How does a binder grip a surface that water already suits so well? This site on peptidoglycan-associated lipoprotein Pal, from Verrucomicrobiota, sets a cluster of acidic side chains beside a few basic ones and a proline-containing loop. Burying a charge costs it its water, and the binder has to offer something in return.

The target sequence: MKVGPGEGPAAVPLAERSKRENMREDREAFKANTVYFDFDSAVVKKSEHSKIDKVASALKAQPTACVEIEGHCDERGTEEYNRALGERRALAVRDYLIQSGLAGDRIFTISYGEDKPAVPGHNEAAWAKNRRAEFILLLPK

The starting binder, a nanobody: EVQLVESGGGLVQTGDSLRLSCAASGSISSDDPYAWFRQAPGKQRELVARVLYTGLTKYADFAKVRFTISRDTAKQTVYLQMSSLRPEDTAVYYCAVKKRPQYYWGQGTQVTVSS

In silico complex, binder last:
């Protein structure tokens, strides 16, 4: 099955943002499932697949739950470039969840680019931890 | 609503120092980045410096040695300390705060560096 690009990430319906805004966040539920990326890459590595599989299983067990995927980058490059890269990272993880059988209207994405580092620093140790996608569990209020 | 008010600009001579201040108010999260941009006559607005909530900074190449950005989160205030000013630093300097996906801007403060 091919999941081709339609009109790109900006085509996700805004009605889904209203649904997202009415849900409560649990940032701890999937913290251990954070997906890490190589420099300048949005490829979801095979070594990260089991983390996403666990998120998919948890969401299937909770049919009223949704998830928001936050895309993040290290500081290198322009803010504009990193917003786009963070978006591609979040969408790559979303595509994986959709292929795992999750309905797309249960999955929200956002990119913070370089603006919310997990670890401050100007070195590879920090950058590696900042190149990531985080999962936020969303529950009905 | 976000309001940004810059101060501290003026006319100075080559080699002088200036400290710009920016008071921010309104709906601003402690996590929102602050920045200074500048726009010289006939040029596009360009980043000078940016500071994140952790204190992590990022500078344009021309600013790395001579300029220092800092913030006081409790007062919602950001500063730009400029030293060794040169005529090419002449520009309107804008304070900004990023509320994803875009920056909100102040009215700017003129810095003019005479030779």

Numbering runs sequentially along each chain and follows no antibody scheme. Every structure and every effect on binding here comes from computation, not experiment.

## Trial 1: K58R

Q: The binder's Lys58, in CDR2, forms a salt bridge with Pal's Glu114 and hydrogen-bonds to its backbone at Glu75 and Gly77. I'm curious what you think: does K58R leave Pal bound more firmly in the prediction?

A: No, less firmly. The variant finds no reliable pose, so contacts cannot explain the loss. Arginine keeps the charge, but its broader tip may fit poorly in this setting.

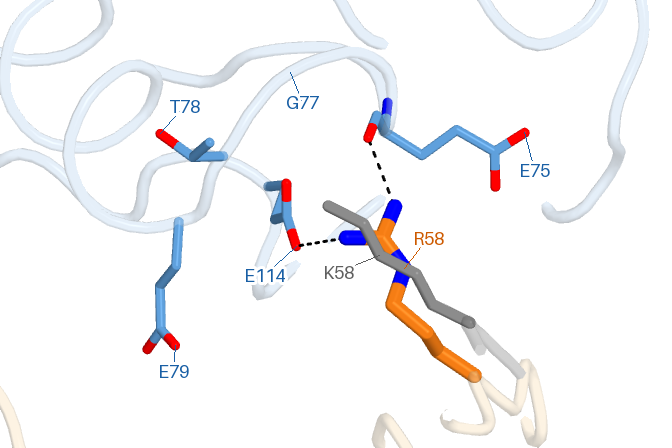
K58R near Pal's Glu75, Gly77 and Glu114, with the old side chain gray, the new one orange and target residues blue. Here and below, any dashes link polar atoms that lie close in one sampled model; the text counts only contacts that most of the models share.

## Trial 2: R50H+L56T

Q: In CDR2, Arg50 pairs with Pal's Glu79, Glu114 and Asp115, while Leu56 rests against Pal's His122. Does R50H+L56T render the binder less effective?

A: Yes, it is predicted to be less effective, and its placement is uncertain. Mostly neutral histidine is probably a poor partner for those acids, though the smaller threonine could also contribute.

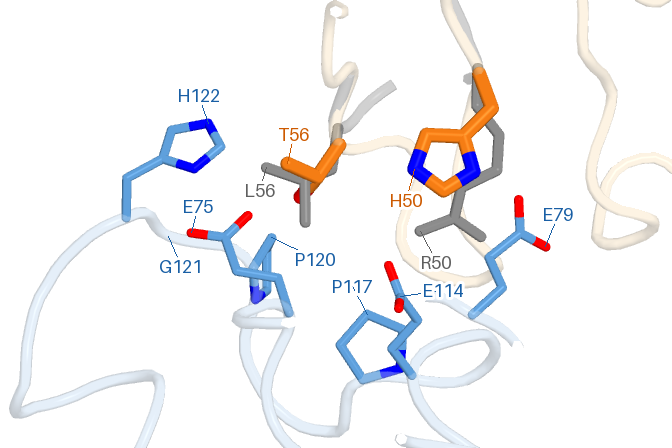
R50H+L56T laid onto the earlier pose, near Pal's Glu79, Glu114 and His122.

## Trial 3: L52S

Q: Leu52 of CDR2 lies against Pal's Asp115 and Pro117. Would L52S be a step backward?

A: No, it is a large predicted step forward and becomes the running best. Ser52 still touches Pro117. The binder's Thr54 gains a hydrogen bond to that proline's backbone, and its Asp31 and Leu56 settle against Pal's Lys116 and Glu75, respectively, although its Arg50 releases Pal's Glu114. A smaller side chain may let this version of the loop seat differently.

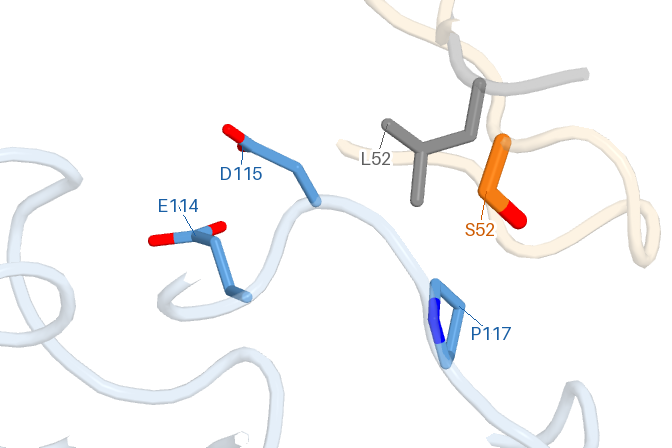
L52S beside Pal's Glu114, Asp115 and Pro117.

## Trial 4: Y53R+Y103F

Q: Tyr53 of CDR2 leans on Pal's Lys116, and Tyr103 of CDR3 touches and hydrogen-bonds to Pal's Glu79. Is binding gained or reduced with Y53R+Y103F?

A: Predicted binding is greatly reduced, and no dependable pose emerges. Arginine may repel Lys116, and phenylalanine lacks the hydroxyl for bonding to Glu79, but the two effects cannot be separated.

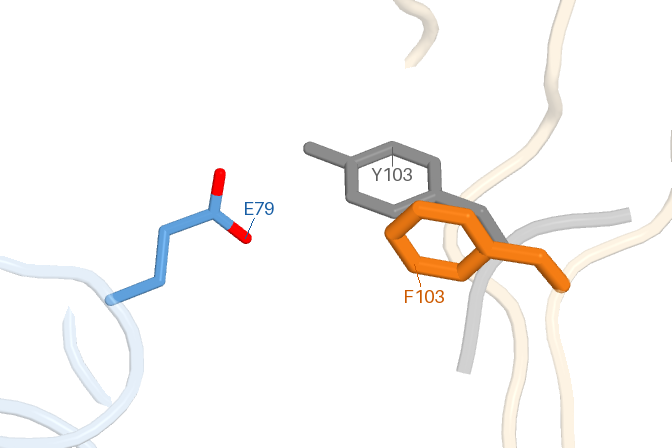
Y103F laid onto the earlier pose, beside Pal's Glu79.

## Trial 5: S52Q+R100V

Q: The binder's Ser52 touches Pal's Pro117, while Arg100 of CDR3 lies on Pal's Ile110 and Tyr112, near the like charge of its Arg83. Would you expect S52Q+R100V to hold Pal more firmly than the running best does?

A: No, the computed hold is far weaker. Gln52 touches Pal's Asp115 and Pro117 and bonds to its Glu114 backbone, while Val100 meets Tyr112 and Asp115. The binder's Thr54 loses its bond to Pro117. The new contacts evidently fail to compensate, and either edit could be responsible.

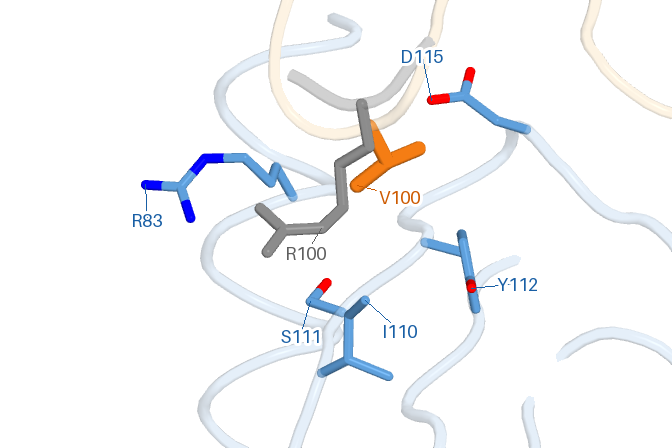
R100V among Pal's Arg83, Ile110, Tyr112 and Asp115.

## Trial 6: K58R

Q: With Ser52 in place, the binder's Lys58 still engages Pal's Glu114 and its backbone at Glu75 and Gly77. Does K58R make this binder less effective?

A: Yes, far less effective in the prediction, with no trustworthy pose. Serine at position 52 apparently does nothing to accommodate the bulkier charged group.

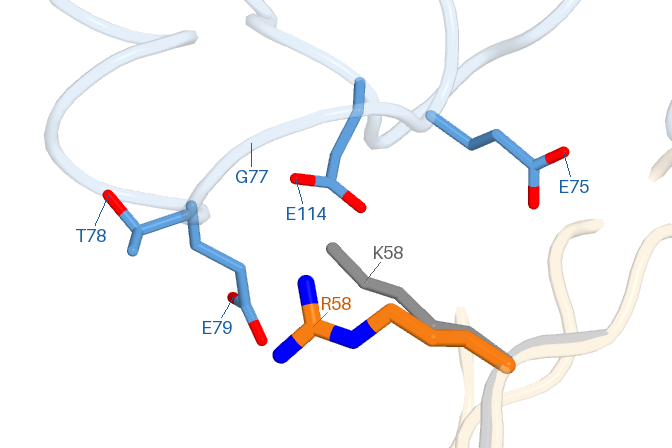
K58R laid onto the earlier pose, near Pal's Glu75, Gly77 and Glu114.

## Trial 7: R100E

Q: The binder's Arg100 contacts Pal's Ile110 and Tyr112 and sits close to Pal's positive Arg83. Would reversing its charge with R100E be a step backward?

A: Yes, predicted binding worsens sharply, and the binder cannot be placed with confidence. Glutamate might suit Arg83, but Pal's Asp115 is also nearby, and the wider acidic surface may matter more than one neighbor.

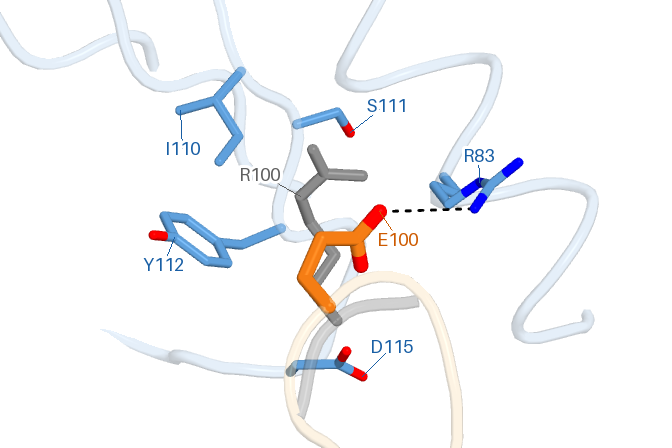
R100E near Pal's Arg83, Tyr112 and Asp115.

## Trial 8: Y53W+P101N

Q: The binder's Tyr53 rests on Pal's Lys116, while Pro101 of CDR3 makes no lasting contact. Is binding gained or reduced with Y53W+P101N?

A: It is predicted to be gained, and both edits join the running best. Trp53 hydrogen-bonds to Pal's Pro117 backbone, which the binder's Thr54 stops doing. Asn101 bonds to Pal's Ser111 backbone and touches its Arg83. Thr54 now nestles against Pal's Pro117, Val119 and Pro120. Satisfying exposed backbone plausibly helps, though neither edit can claim the credit alone.

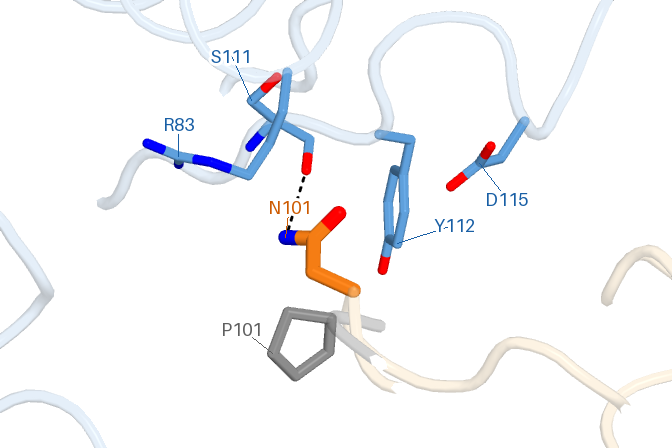
P101N beside Pal's Arg83, Ser111 and Tyr112.

## Trial 9: Q102E

Q: Gln102 of CDR3 has no steady partner on Pal. I'd welcome your view: does Q102E leave Pal more firmly bound?

A: No, less firmly, as modelled. Glu102 finds no partner either, and the binder's Arg50 even regains its salt bridge to Pal's Glu114. The contacts don't explain the loss, though longer-range repulsion from the acidic site might.

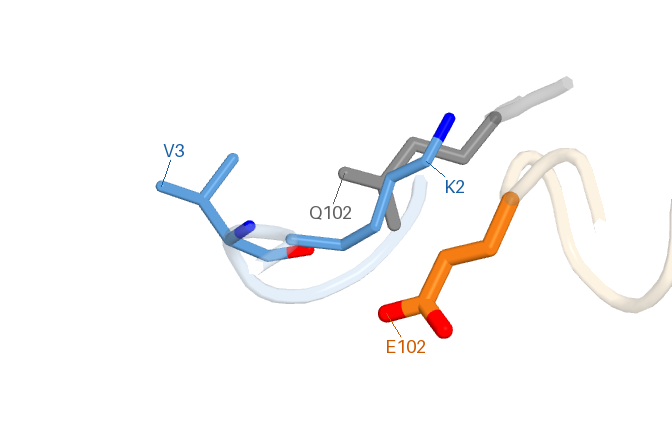
Q102E with Pal's Lys2 and Val3.

## Trial 10: L56Y+K58R

Q: The binder's Leu56 now touches Pal's Glu75, Pro117, Pro120, Gly121 and His122, and its Lys58 holds Pal's Glu75, Gly77 and Glu114. Does L56Y+K58R render the binder less effective?

A: No, it is predicted to be about equally effective, so the running best stands. In a shifted pose, Tyr56 touches only Glu75 and His122, while Arg58 keeps lysine's partners and adds Pal's Glu79. The shift may make room for arginine, or the edits may offset each other.

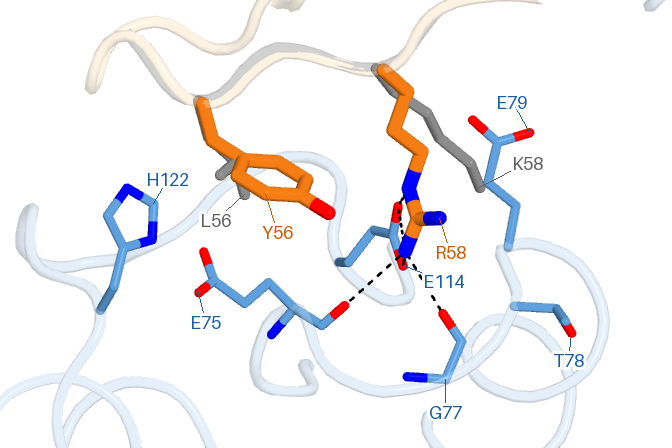
L56Y+K58R near Pal's Glu75, Glu114 and His122, with the old binder laid onto the new pose.

## Trial 11: L56F

Q: The binder's Leu56 spans Pal's Glu75 and its loop from Pro117 to His122. Would L56F be a step backward?

A: Yes, computed binding worsens greatly. The pose moves, Phe56 retains only Glu75 and His122, and the binder's Lys98 and Arg100 approach like charges on Pal. A flat ring may fit less well than branched leucine, but the previous trial tolerates similar changes, so these contacts are an incomplete explanation.

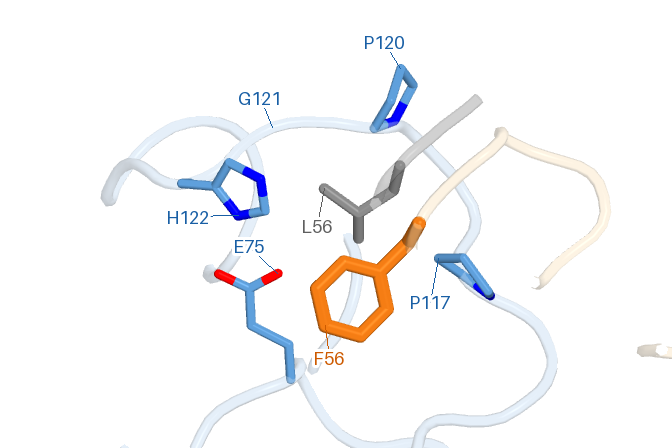
L56F among Pal's Glu75, Pro117, Pro120 and His122.

## Trial 12: S52L

Q: The binder's Ser52 touches only Pal's Pro117. Is binding gained or reduced with S52L, which restores the original residue?

A: Gained, according to the prediction, and this becomes the running best. Leu52 covers Pal's Asp115 and Pro117. The pose shifts, bringing the binder's Trp53 against Pro117, while its Arg50 trades Asp115 for Pal's Glu114. Since trial 3 favors serine, the preference here appears to depend on Y53W+P101N, perhaps through the adjacent tryptophan.

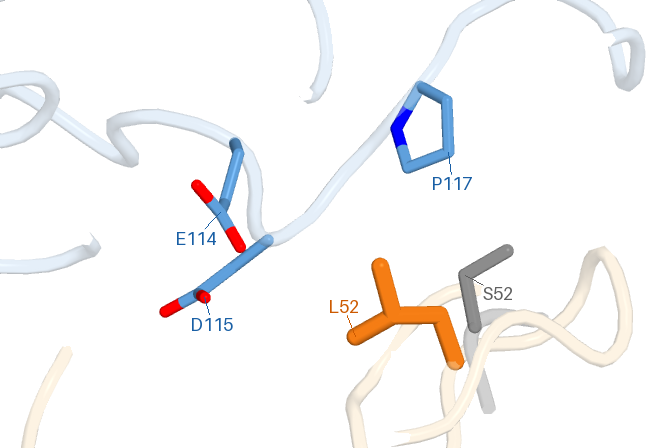
S52L beside Pal's Glu114, Asp115 and Pro117.

## Trial 13: D31E+R50W

Q: Asp31 of CDR1 pairs with Pal's Lys116, and the binder's Arg50 with Pal's Glu79 and Glu114. What is your sense: does D31E+R50W grip Pal more firmly than the running best?

A: No, the predicted grip is far weaker, with no convincing pose. Tryptophan cannot replace arginine's salt bridges, a likely cost, although the longer acid at position 31 may also matter.

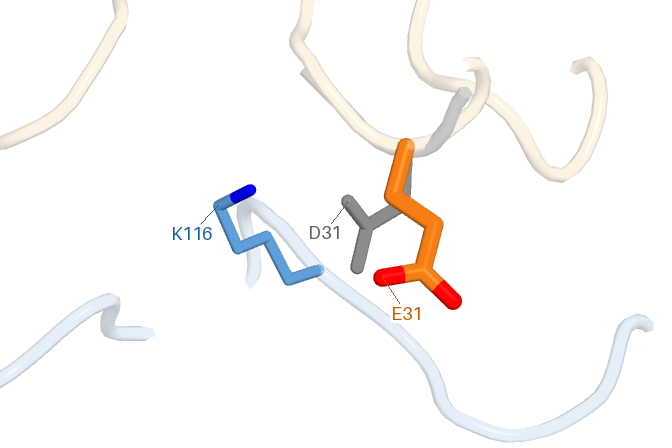
D31E laid onto the earlier pose, beside Pal's Lys116.

## Trial 14: W53L+N101Q

Q: The binder's Trp53 covers Pal's Pro117, Val119 and Pro120, and its Asn101 touches Pal's Arg83 and Tyr112. Both hydrogen-bond to target backbone. Does W53L+N101Q make the binder less effective?

A: Yes, it is computed to be much less effective, and its position is unresolved. Leucine's side chain cannot hydrogen-bond, and glutamine may overreach, so either could be at fault.

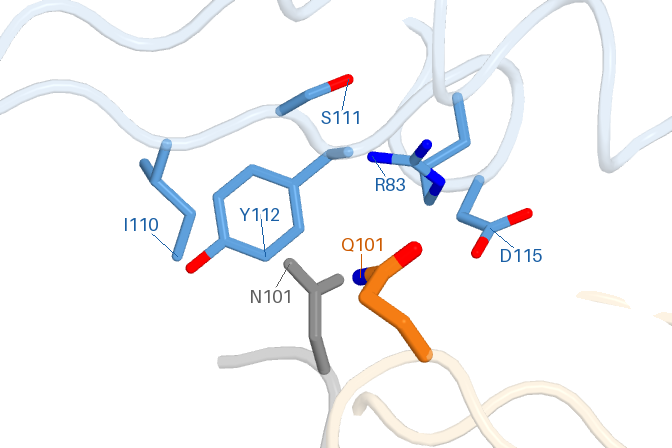
N101Q near Pal's Arg83, Ser111 and Tyr112.

## Trial 15: T54I

Q: Thr54 of CDR2 sits against Pal's Pro117 and Pro120. Would the more hydrophobic T54I be a step backward?

A: Yes, predicted binding worsens by a wide margin. Ile54 adds contact with Pal's Val119, but the pose shifts and the binder's Trp53 loses both its bond and its packing with Pro117. The extra bulk probably displaces its neighbor.

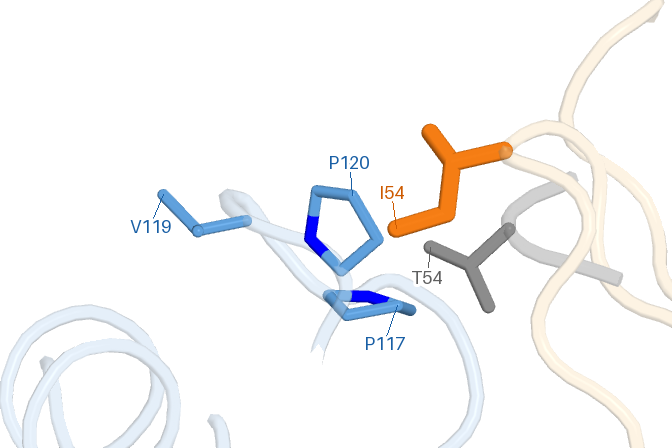
T54I beside Pal's Pro117, Val119 and Pro120.

## Trial 16: N101T

Q: The binder's Asn101 bonds to Pal's Ser111 backbone while touching Pal's Arg83 and Tyr112. Is binding gained or reduced with N101T?

A: Reduced, in the model. Thr101 touches only Pal's Ile110, suggesting that its shorter polar arm cannot reach the backbone as asparagine does.

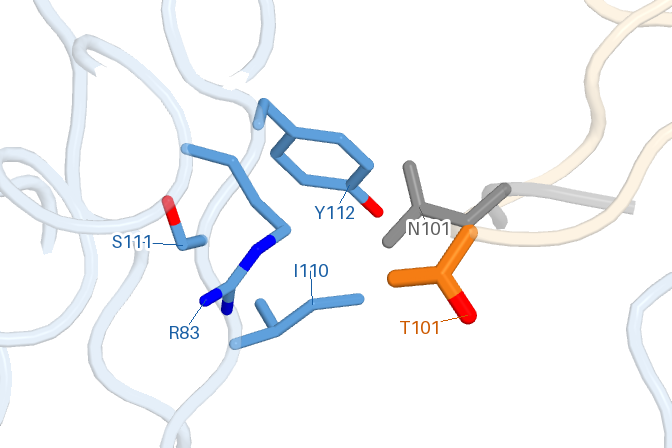
N101T among Pal's Arg83, Ile110, Ser111 and Tyr112.

## What Pal wants from a binder

The best design comes from trial 12 and is predicted to bind far better than the start. With Leu52 restored, it differs only by Y53W+P101N.

Its sequence: EVQLVESGGGLVQTGDSLRLSCAASGSISSDDPYAWFRQAPGKQRELVARVLWTGLTKYADFAKVRFTISRDTAKQTVYLQMSSLRPEDTAVYYCAVKKRNQYYWGQGTQVTVSS

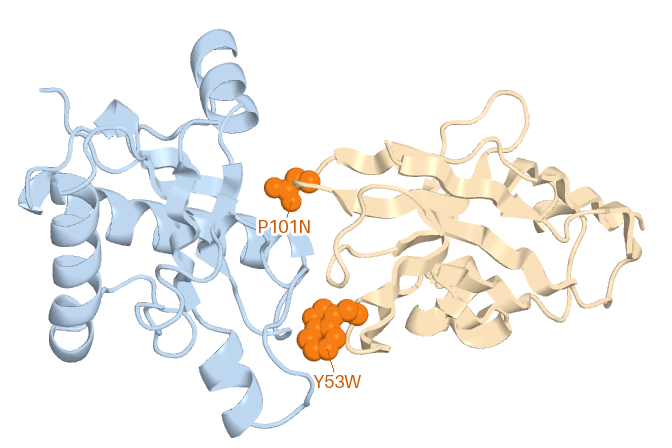
The final complex, with Pal pale blue, the binder pale orange and the changed side chains, Trp53 and Asn101, as orange spheres.

The predictions favor complementary charges: the binder's Arg50, Lys58 and Lys98 facing Pal's Glu79, Glu114 and Asp115, and the binder's Asp31 and Asp32 facing Pal's Lys116. They also favor side chains that combine packing with a hydrogen bond to target backbone, namely tryptophan at binder position 53 for Pal's Pro117 and asparagine at 101 for Pal's Ser111. Alongside that pair, they prefer leucine at 52 and 56 and a compact threonine at 54.

They discourage acids at binder positions 100 and 102, isoleucine at 54, phenylalanine at 56, and arginine as a lone edit at 58. Replacing the binder's Arg50 also looks risky, though it is tried only in paired edits. As position 52 shows, each preference is worth retesting once the surrounding residues change.